Mutations in a nanobody designed against phosphopantetheine adenylyltransferase

Target, phosphopantetheine adenylyltransferase: MNLNNRMAVCPGSYDPVTNGHLDVIGRAAAIFDEVVVGVVNLPIRKGKTLFTAEERIGFIERATEHLGNVRAEAFSNLLVDFAQDLGAKSIVKGLRAISDFEYELEMHQLNRRQAPDVESVYLMASPQYSFLSSSGVKELATFGGNIQDLVPDYVAARLKEELSR

Starting nanobody, numbered sequentially rather than by an antibody scheme: QVQLVESGGGLVQPGGSLRLSCAASGITFSISWAGWYRQAPGKQRELVARSYPPDITIYADSVKGRFTISRDNDKSTVYLQMNSLKPEDTAVYYCNIARTDMMTDELLESWGQGTQVTVSS

All structures and binding effects described here were computed rather than measured, and they may be mistaken.

The first variant combined Y52R in CDR2 with D105E in CDR3. The nanobody's Tyr52 lay against target Phe131 and Leu140 and hydrogen-bonded to Glu139, while its Asp105 hydrogen-bonded to target Ser133, Ser134 and Ser135. The pair was predicted to weaken binding greatly, and the starting design remained the parent sequence. No reliable bound structure emerged. Losing the aromatic ring or lengthening the acidic side chain could each have been responsible.

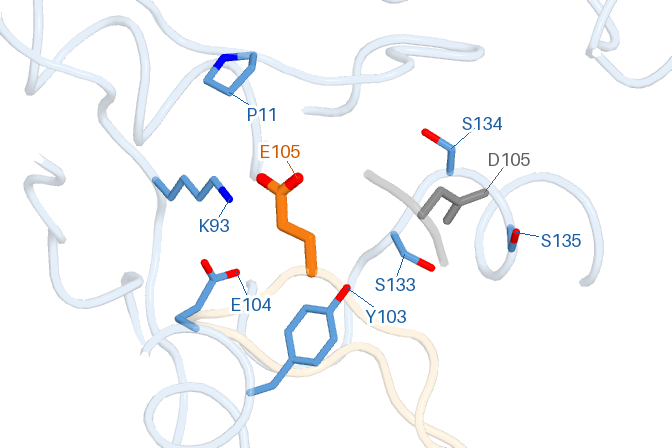
D105E laid onto the earlier design's pose near target Ser133, Ser134 and Ser135, with the old side chain gray, the new one orange and target residues blue. These views use one predicted model apiece and draw its polar contacts as dashes; some don't hold up in repeat predictions, and the text doesn't count them.

D105F changed only the aspartate, which sat against the serines at the start of a target helix. Predicted affinity fell steeply, and the mutation was dropped. The variant could not be placed on the target with confidence. A small carboxylate suits the hydroxyls and exposed backbone amides at such a helix end, and a phenyl ring probably added bulk while satisfying none of them.

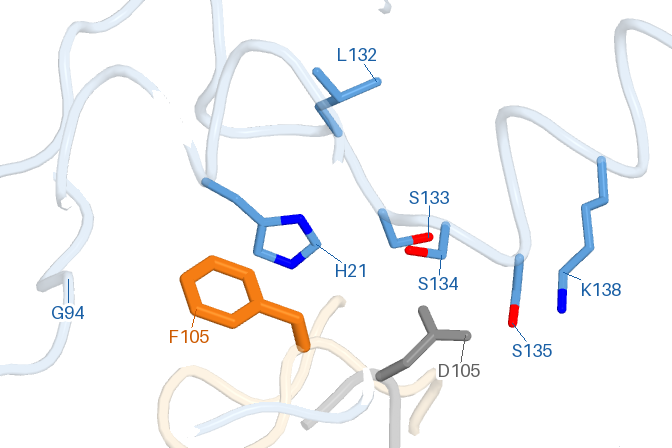
D105F beside target Ser133, Ser134, Ser135 and Lys138.

D105R put a long, positive side chain at the same serine-bound position. This was computed to be highly unfavorable, so Asp105 stayed. Again the binding geometry was unresolved. Arginine donates hydrogen bonds where aspartate accepts them, and its failure alongside phenylalanine suggested that the site preferred a compact acceptor.

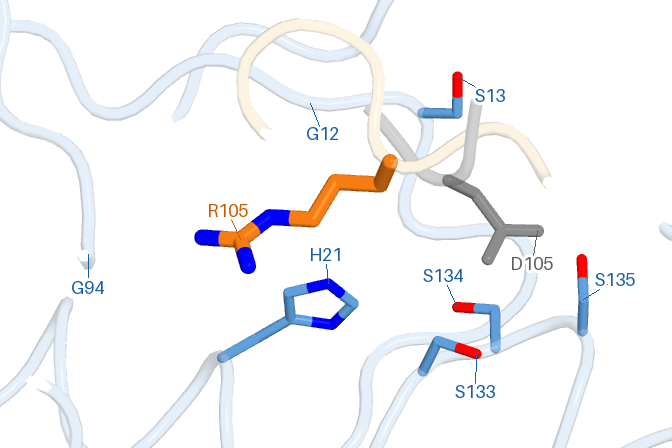
D105R near target His21, Ser133, Ser134 and Ser135.

M103I altered a CDR3 methionine that touched target Pro11 and Lys93 and paired backbone to backbone with Ser13. Predicted affinity was essentially unchanged, and the parent sequence was retained. Ile103 kept those contacts and added a backbone hydrogen bond to Ser13. Elsewhere, the nanobody's Met102 reached target Leu95 and its Glu106 formed a salt bridge with target Arg45, without any net benefit. Isoleucine apparently filled the site about as well as methionine.

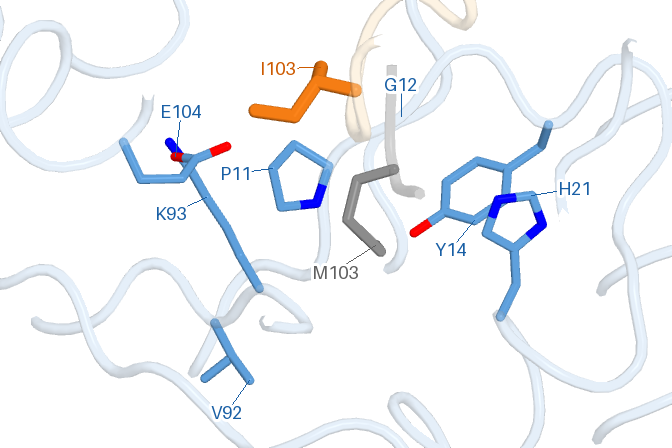
M103I among target Pro11, Gly12, His21 and Lys93.

M103F introduced an aromatic ring where the methionine had met Pro11 and Lys93. It was predicted to strengthen binding, and this variant became the parent sequence. Phe103 preserved those contacts and the backbone bond to target Ser13, and also reached Gly12, His21 and Gly94. Glycines leave room for a flat ring to lie close to the backbone, so the gain probably came from filling the pocket more completely.

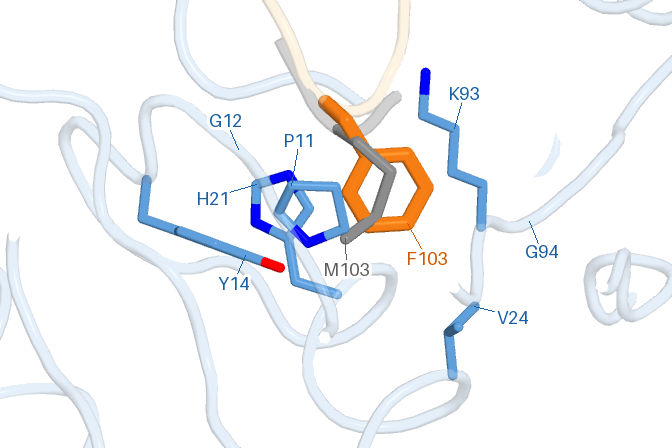
M103F among target Pro11, Gly12, His21, Lys93 and Gly94.

F103L exchanged that ring, with its contacts to Pro11, Gly12, His21, Lys93 and Gly94, for a branched aliphatic side chain. The mutation was expected to reduce affinity sharply, and Phe103 was kept. Leu103 held only Pro11 and the backbone bond to Ser13. The nanobody's Asp105 gained a backbone hydrogen bond to target Ser135, and its Asp101 no longer sat close to the like-charged target Glu104, but neither change compensated. The pocket seemed to reward size and shape beyond simple hydrophobicity.

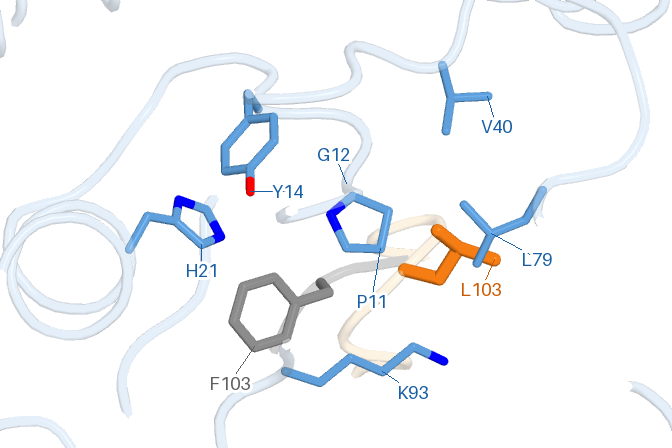
F103L near target Pro11, Gly12, His21 and Lys93.

R50I and I58V were tested together in CDR2. Arg50 formed a salt bridge with target Glu139, and Ile58 rested on Glu139, Leu140 and Phe143 along the same helix. Predicted affinity dropped a long way, and neither mutation was carried forward. No dependable model of the complex was obtained. Isoleucine could not have paired with the glutamate, and valine offered less nonpolar surface, but their separate effects were unknown.

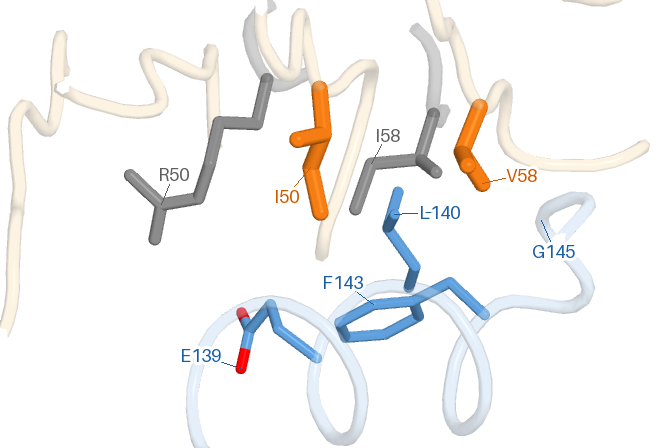
R50I and I58V facing target Glu139, Leu140 and Phe143.

I56V removed a single carbon from a CDR2 side chain that touched target Phe131 and Leu140. The change was computed to be unfavorable and was set aside. Val56 still met Leu140 but no longer reached Phe131. The full length of isoleucine was probably needed to span this hydrophobic patch.

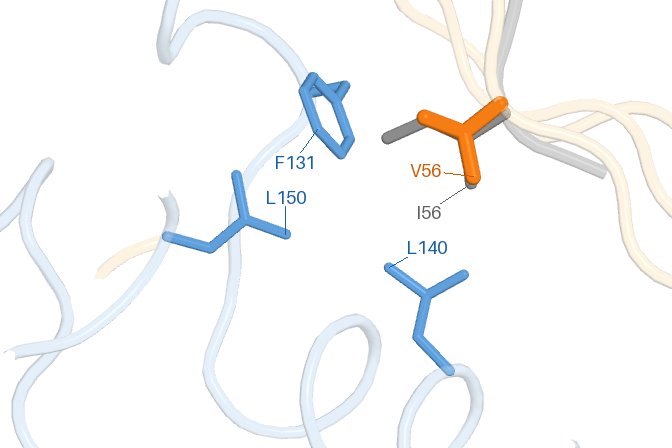
I56V beside target Phe131 and Leu140.

The next variant carried T104V and D105T in CDR3. Thr104 hydrogen-bonded to target Ser13 through its backbone, and Asp105 lay against Ser134 and bonded to both the side chain and backbone of Ser135. Together the mutations were predicted to weaken binding severely, leaving the parent sequence as it was. The bound arrangement was too uncertain to interpret. Valine could in principle have kept a backbone bond, which made the lost carboxylate the likelier cause, although neither mutation was tested alone.

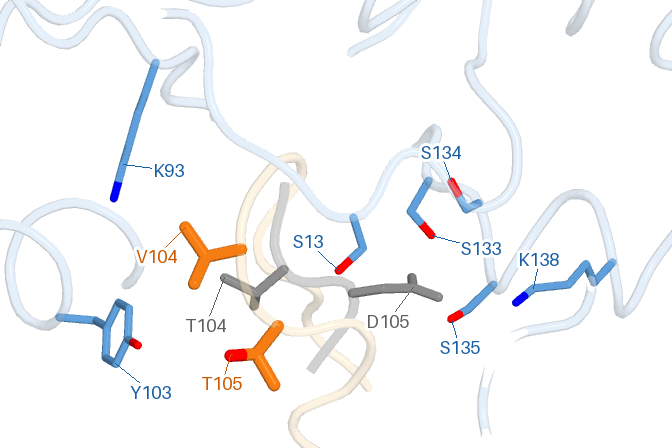
T104V and D105T near target Ser13, Ser133, Ser134 and Ser135.

S32Y in CDR1 was paired with P53T in CDR2. Ser32 had no persistent contact with the target, and Pro53 lay against target Phe131. This combination was expected to enhance affinity, and both mutations joined Phe103 in the parent sequence. Tyr32 only grazed target Ser99, Thr53 kept the contact with Phe131, and the nanobody's Arg99 lost its hydrogen bond to Ser99. These contacts did not explain the gain. A change in loop shape was possible, but neither mutation could be credited individually.

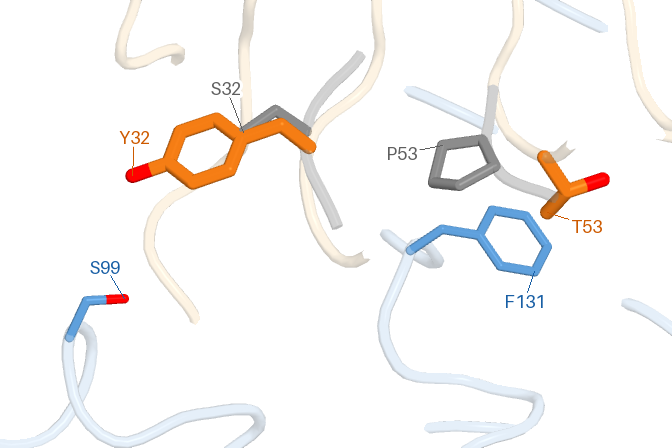
S32Y and P53T with target Ser99 and Phe131.

F103Y and D105T were then combined. In the current parent sequence, Phe103 touched target Pro11 and Gly12 and shared a backbone bond with Ser13, while Asp105 engaged Ser134 and Ser135. The result was computed to be strongly unfavorable, and both mutations were discarded. Tyr103 left Pro11 but contacted Gly12, Tyr14, His21, Lys93 and Gly94, hydrogen-bonding to the Gly94 backbone, and the nanobody's Met102 also met His21. Thr105 lost the aspartate's hydrogen bonds and merely brushed target Arg45, Ser135 and Lys138. That loss plausibly outweighed the added contacts, in keeping with the other replacements of Asp105, so the value of tyrosine itself remained open.

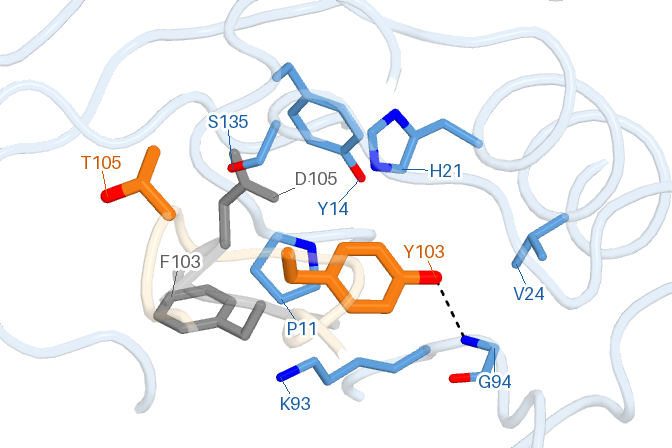
F103Y and D105T near target Pro11, Tyr14, His21, Gly94 and Ser135.

R50N in CDR2 was accompanied by T100A in CDR3. Arg50 supplied the salt bridge to target Glu139, while Thr100 touched and hydrogen-bonded to Ser133 and bound Arg96 through its backbone. Predicted affinity fell substantially, and the parent sequence was kept. Asn50 made a neutral hydrogen bond to Glu139, and Ala100 retained only the backbone bond to Arg96. The nanobody's Tyr52 gained packing against target Gly136 and Glu139. The loss of the charge pair, the threonine hydroxyl or both probably accounted for the decline.

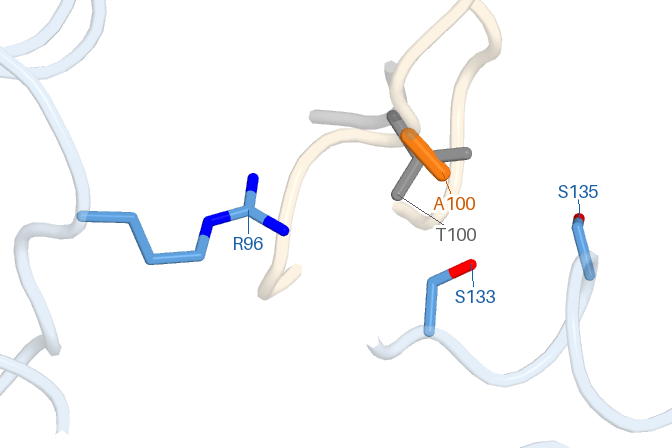
T100A near target Arg96, Ser133 and Ser135.

R99I replaced a CDR3 arginine that formed a salt bridge with target Asp100 but also sat near the positive Arg96. The mutation was predicted to leave binding about the same and was not adopted. Ile99 lay against Arg96, with neither the salt bridge nor the repulsion. The new packing and the relief of like charges may have offset the lost attraction, showing that a salt bridge has to be judged with its neighbors.

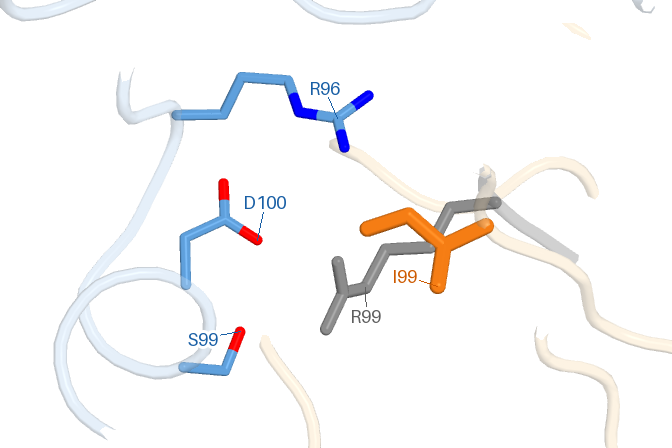
R99I beside target Arg96, Ser99 and Asp100.

R50H and R99A changed the arginines paired with target Glu139 and Asp100, respectively. This variant was expected to reduce affinity considerably, so both arginines remained. His50 still touched and hydrogen-bonded to Glu139 but made no salt bridge. Ala99 had no lasting target contact, and the nanobody's Phe103 lost touch with target Pro11. Since position 99 had tolerated isoleucine, the missing charge at position 50 was the likelier cause, though alanine also lacked isoleucine's packing and may have contributed.

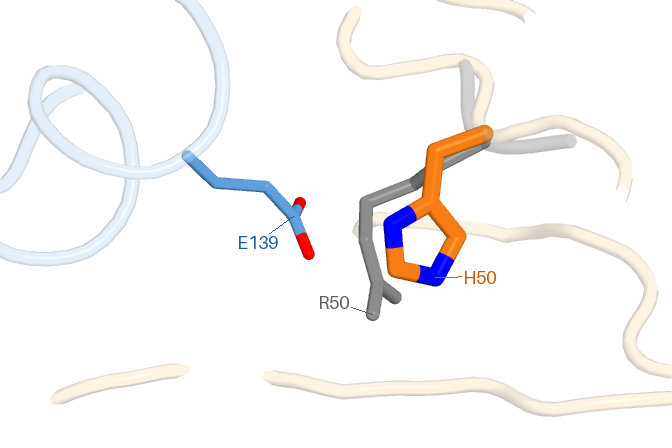
R50H facing target Glu139.

I58L shifted the branch point of the CDR2 side chain resting on target Glu139, Leu140 and Phe143. It was predicted to weaken binding, and Ile58 was retained. Leu58 touched the same residues, so the contacts alone did not account for the difference. Isoleucine's branching next to the backbone may have suited the local conformation or fitted the helix surface more closely.

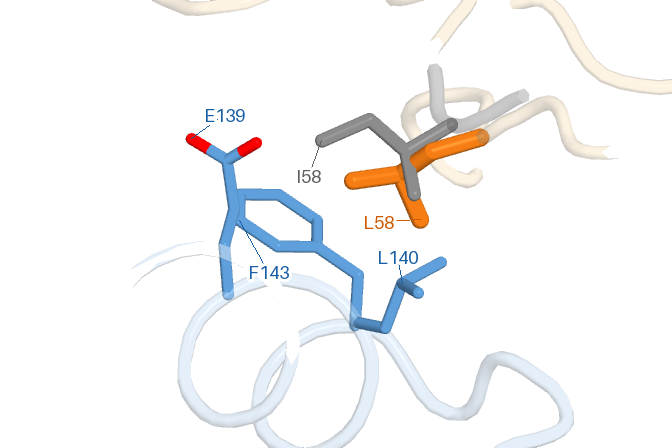
I58L against target Glu139, Leu140 and Phe143.

F103L was tested again, now alongside Tyr32 and Thr53, where the ring touched target Pro11 and Gly12. Predicted affinity fell, though less steeply than before, and the parent sequence stood. Leu103 kept Pro11 and the backbone bond to Ser13 but lost Gly12. A decline in both backgrounds supported the inference that a flat ring fitted this pocket better.

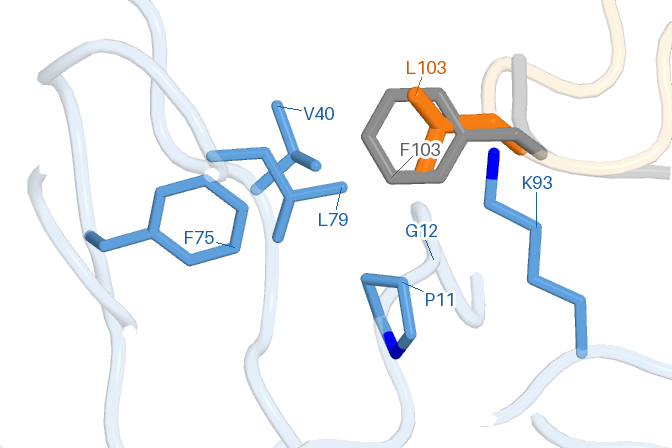
F103L near target Pro11, Gly12, Leu79 and Lys93.

Y32V in CDR1 was combined with I58F in CDR2. Tyr32 made only glancing contact with target Ser99, whereas Ile58 sat on Glu139, Leu140 and Phe143. The pair was computed to be very unfavorable and was not kept. It gave no trustworthy bound structure. A phenyl ring may have crowded a position where even leucine had been costly, but a role for Tyr32 in shaping the loops could not be excluded.

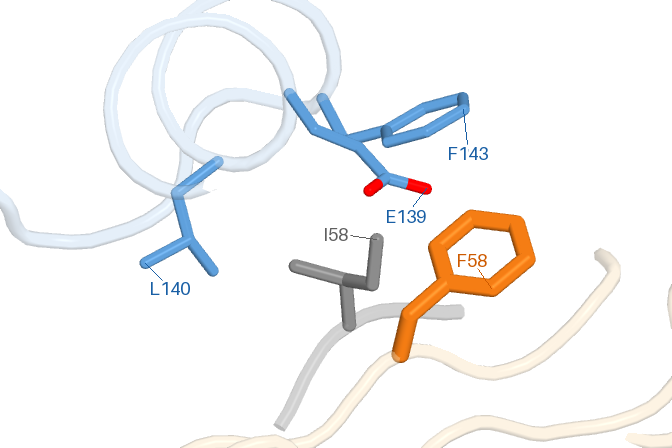
I58F near target Glu139, Leu140 and Phe143.

The best design overall carried S32Y, P53T and M103F. It was predicted to bind much more strongly than the starting nanobody, with moderate confidence in the modelled interface.

Final nanobody: QVQLVESGGGLVQPGGSLRLSCAASGITFSIYWAGWYRQAPGKQRELVARSYTPDITIYADSVKGRFTISRDNDKSTVYLQMNSLKPEDTAVYYCNIARTDMFTDELLESWGQGTQVTVSS

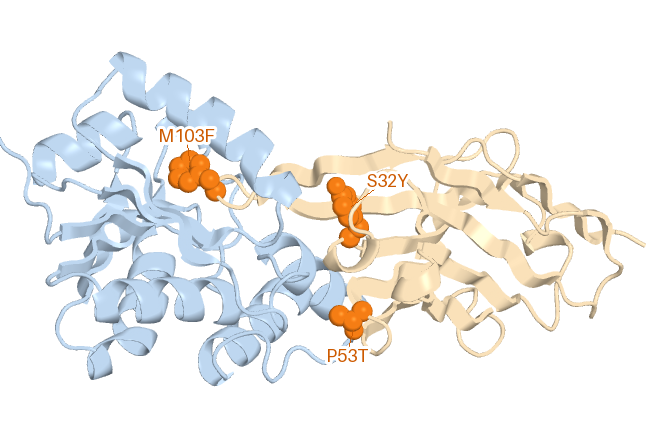
The whole final complex, with the target pale blue, the nanobody pale orange and the side chains that differ from the start as orange spheres.

Taken together, the predictions favored a CDR3 with phenylalanine at position 103, filling the pocket by target Pro11 and Gly12 while its backbone paired with Ser13, and aspartate at position 105, accepting hydrogen bonds at the helix end formed by Ser134 and Ser135. Along that helix they favored a positive Arg50 opposite target Glu139, and isoleucines at positions 56 and 58 covering target Phe131, Leu140 and Phe143. The evidence for Arg50 came only from paired mutations, as did that for Tyr52 on the same patch and for the Thr100 hydroxyl at target Ser133. Tyr32 and Thr53 were favored as a pair for unclear reasons, while position 99 accepted either arginine or isoleucine. The nanobody's Ile31, Trp33, Leu47 and Met102 also contacted the target but were never varied.

The predictions argued against replacing Asp105, especially with a bulky or positive residue, and against removing the charge at position 50. They also disfavored leucine at position 103 and even conservative changes to the CDR2 isoleucines, where side-chain length and branching appeared to matter as well as hydrophobicity.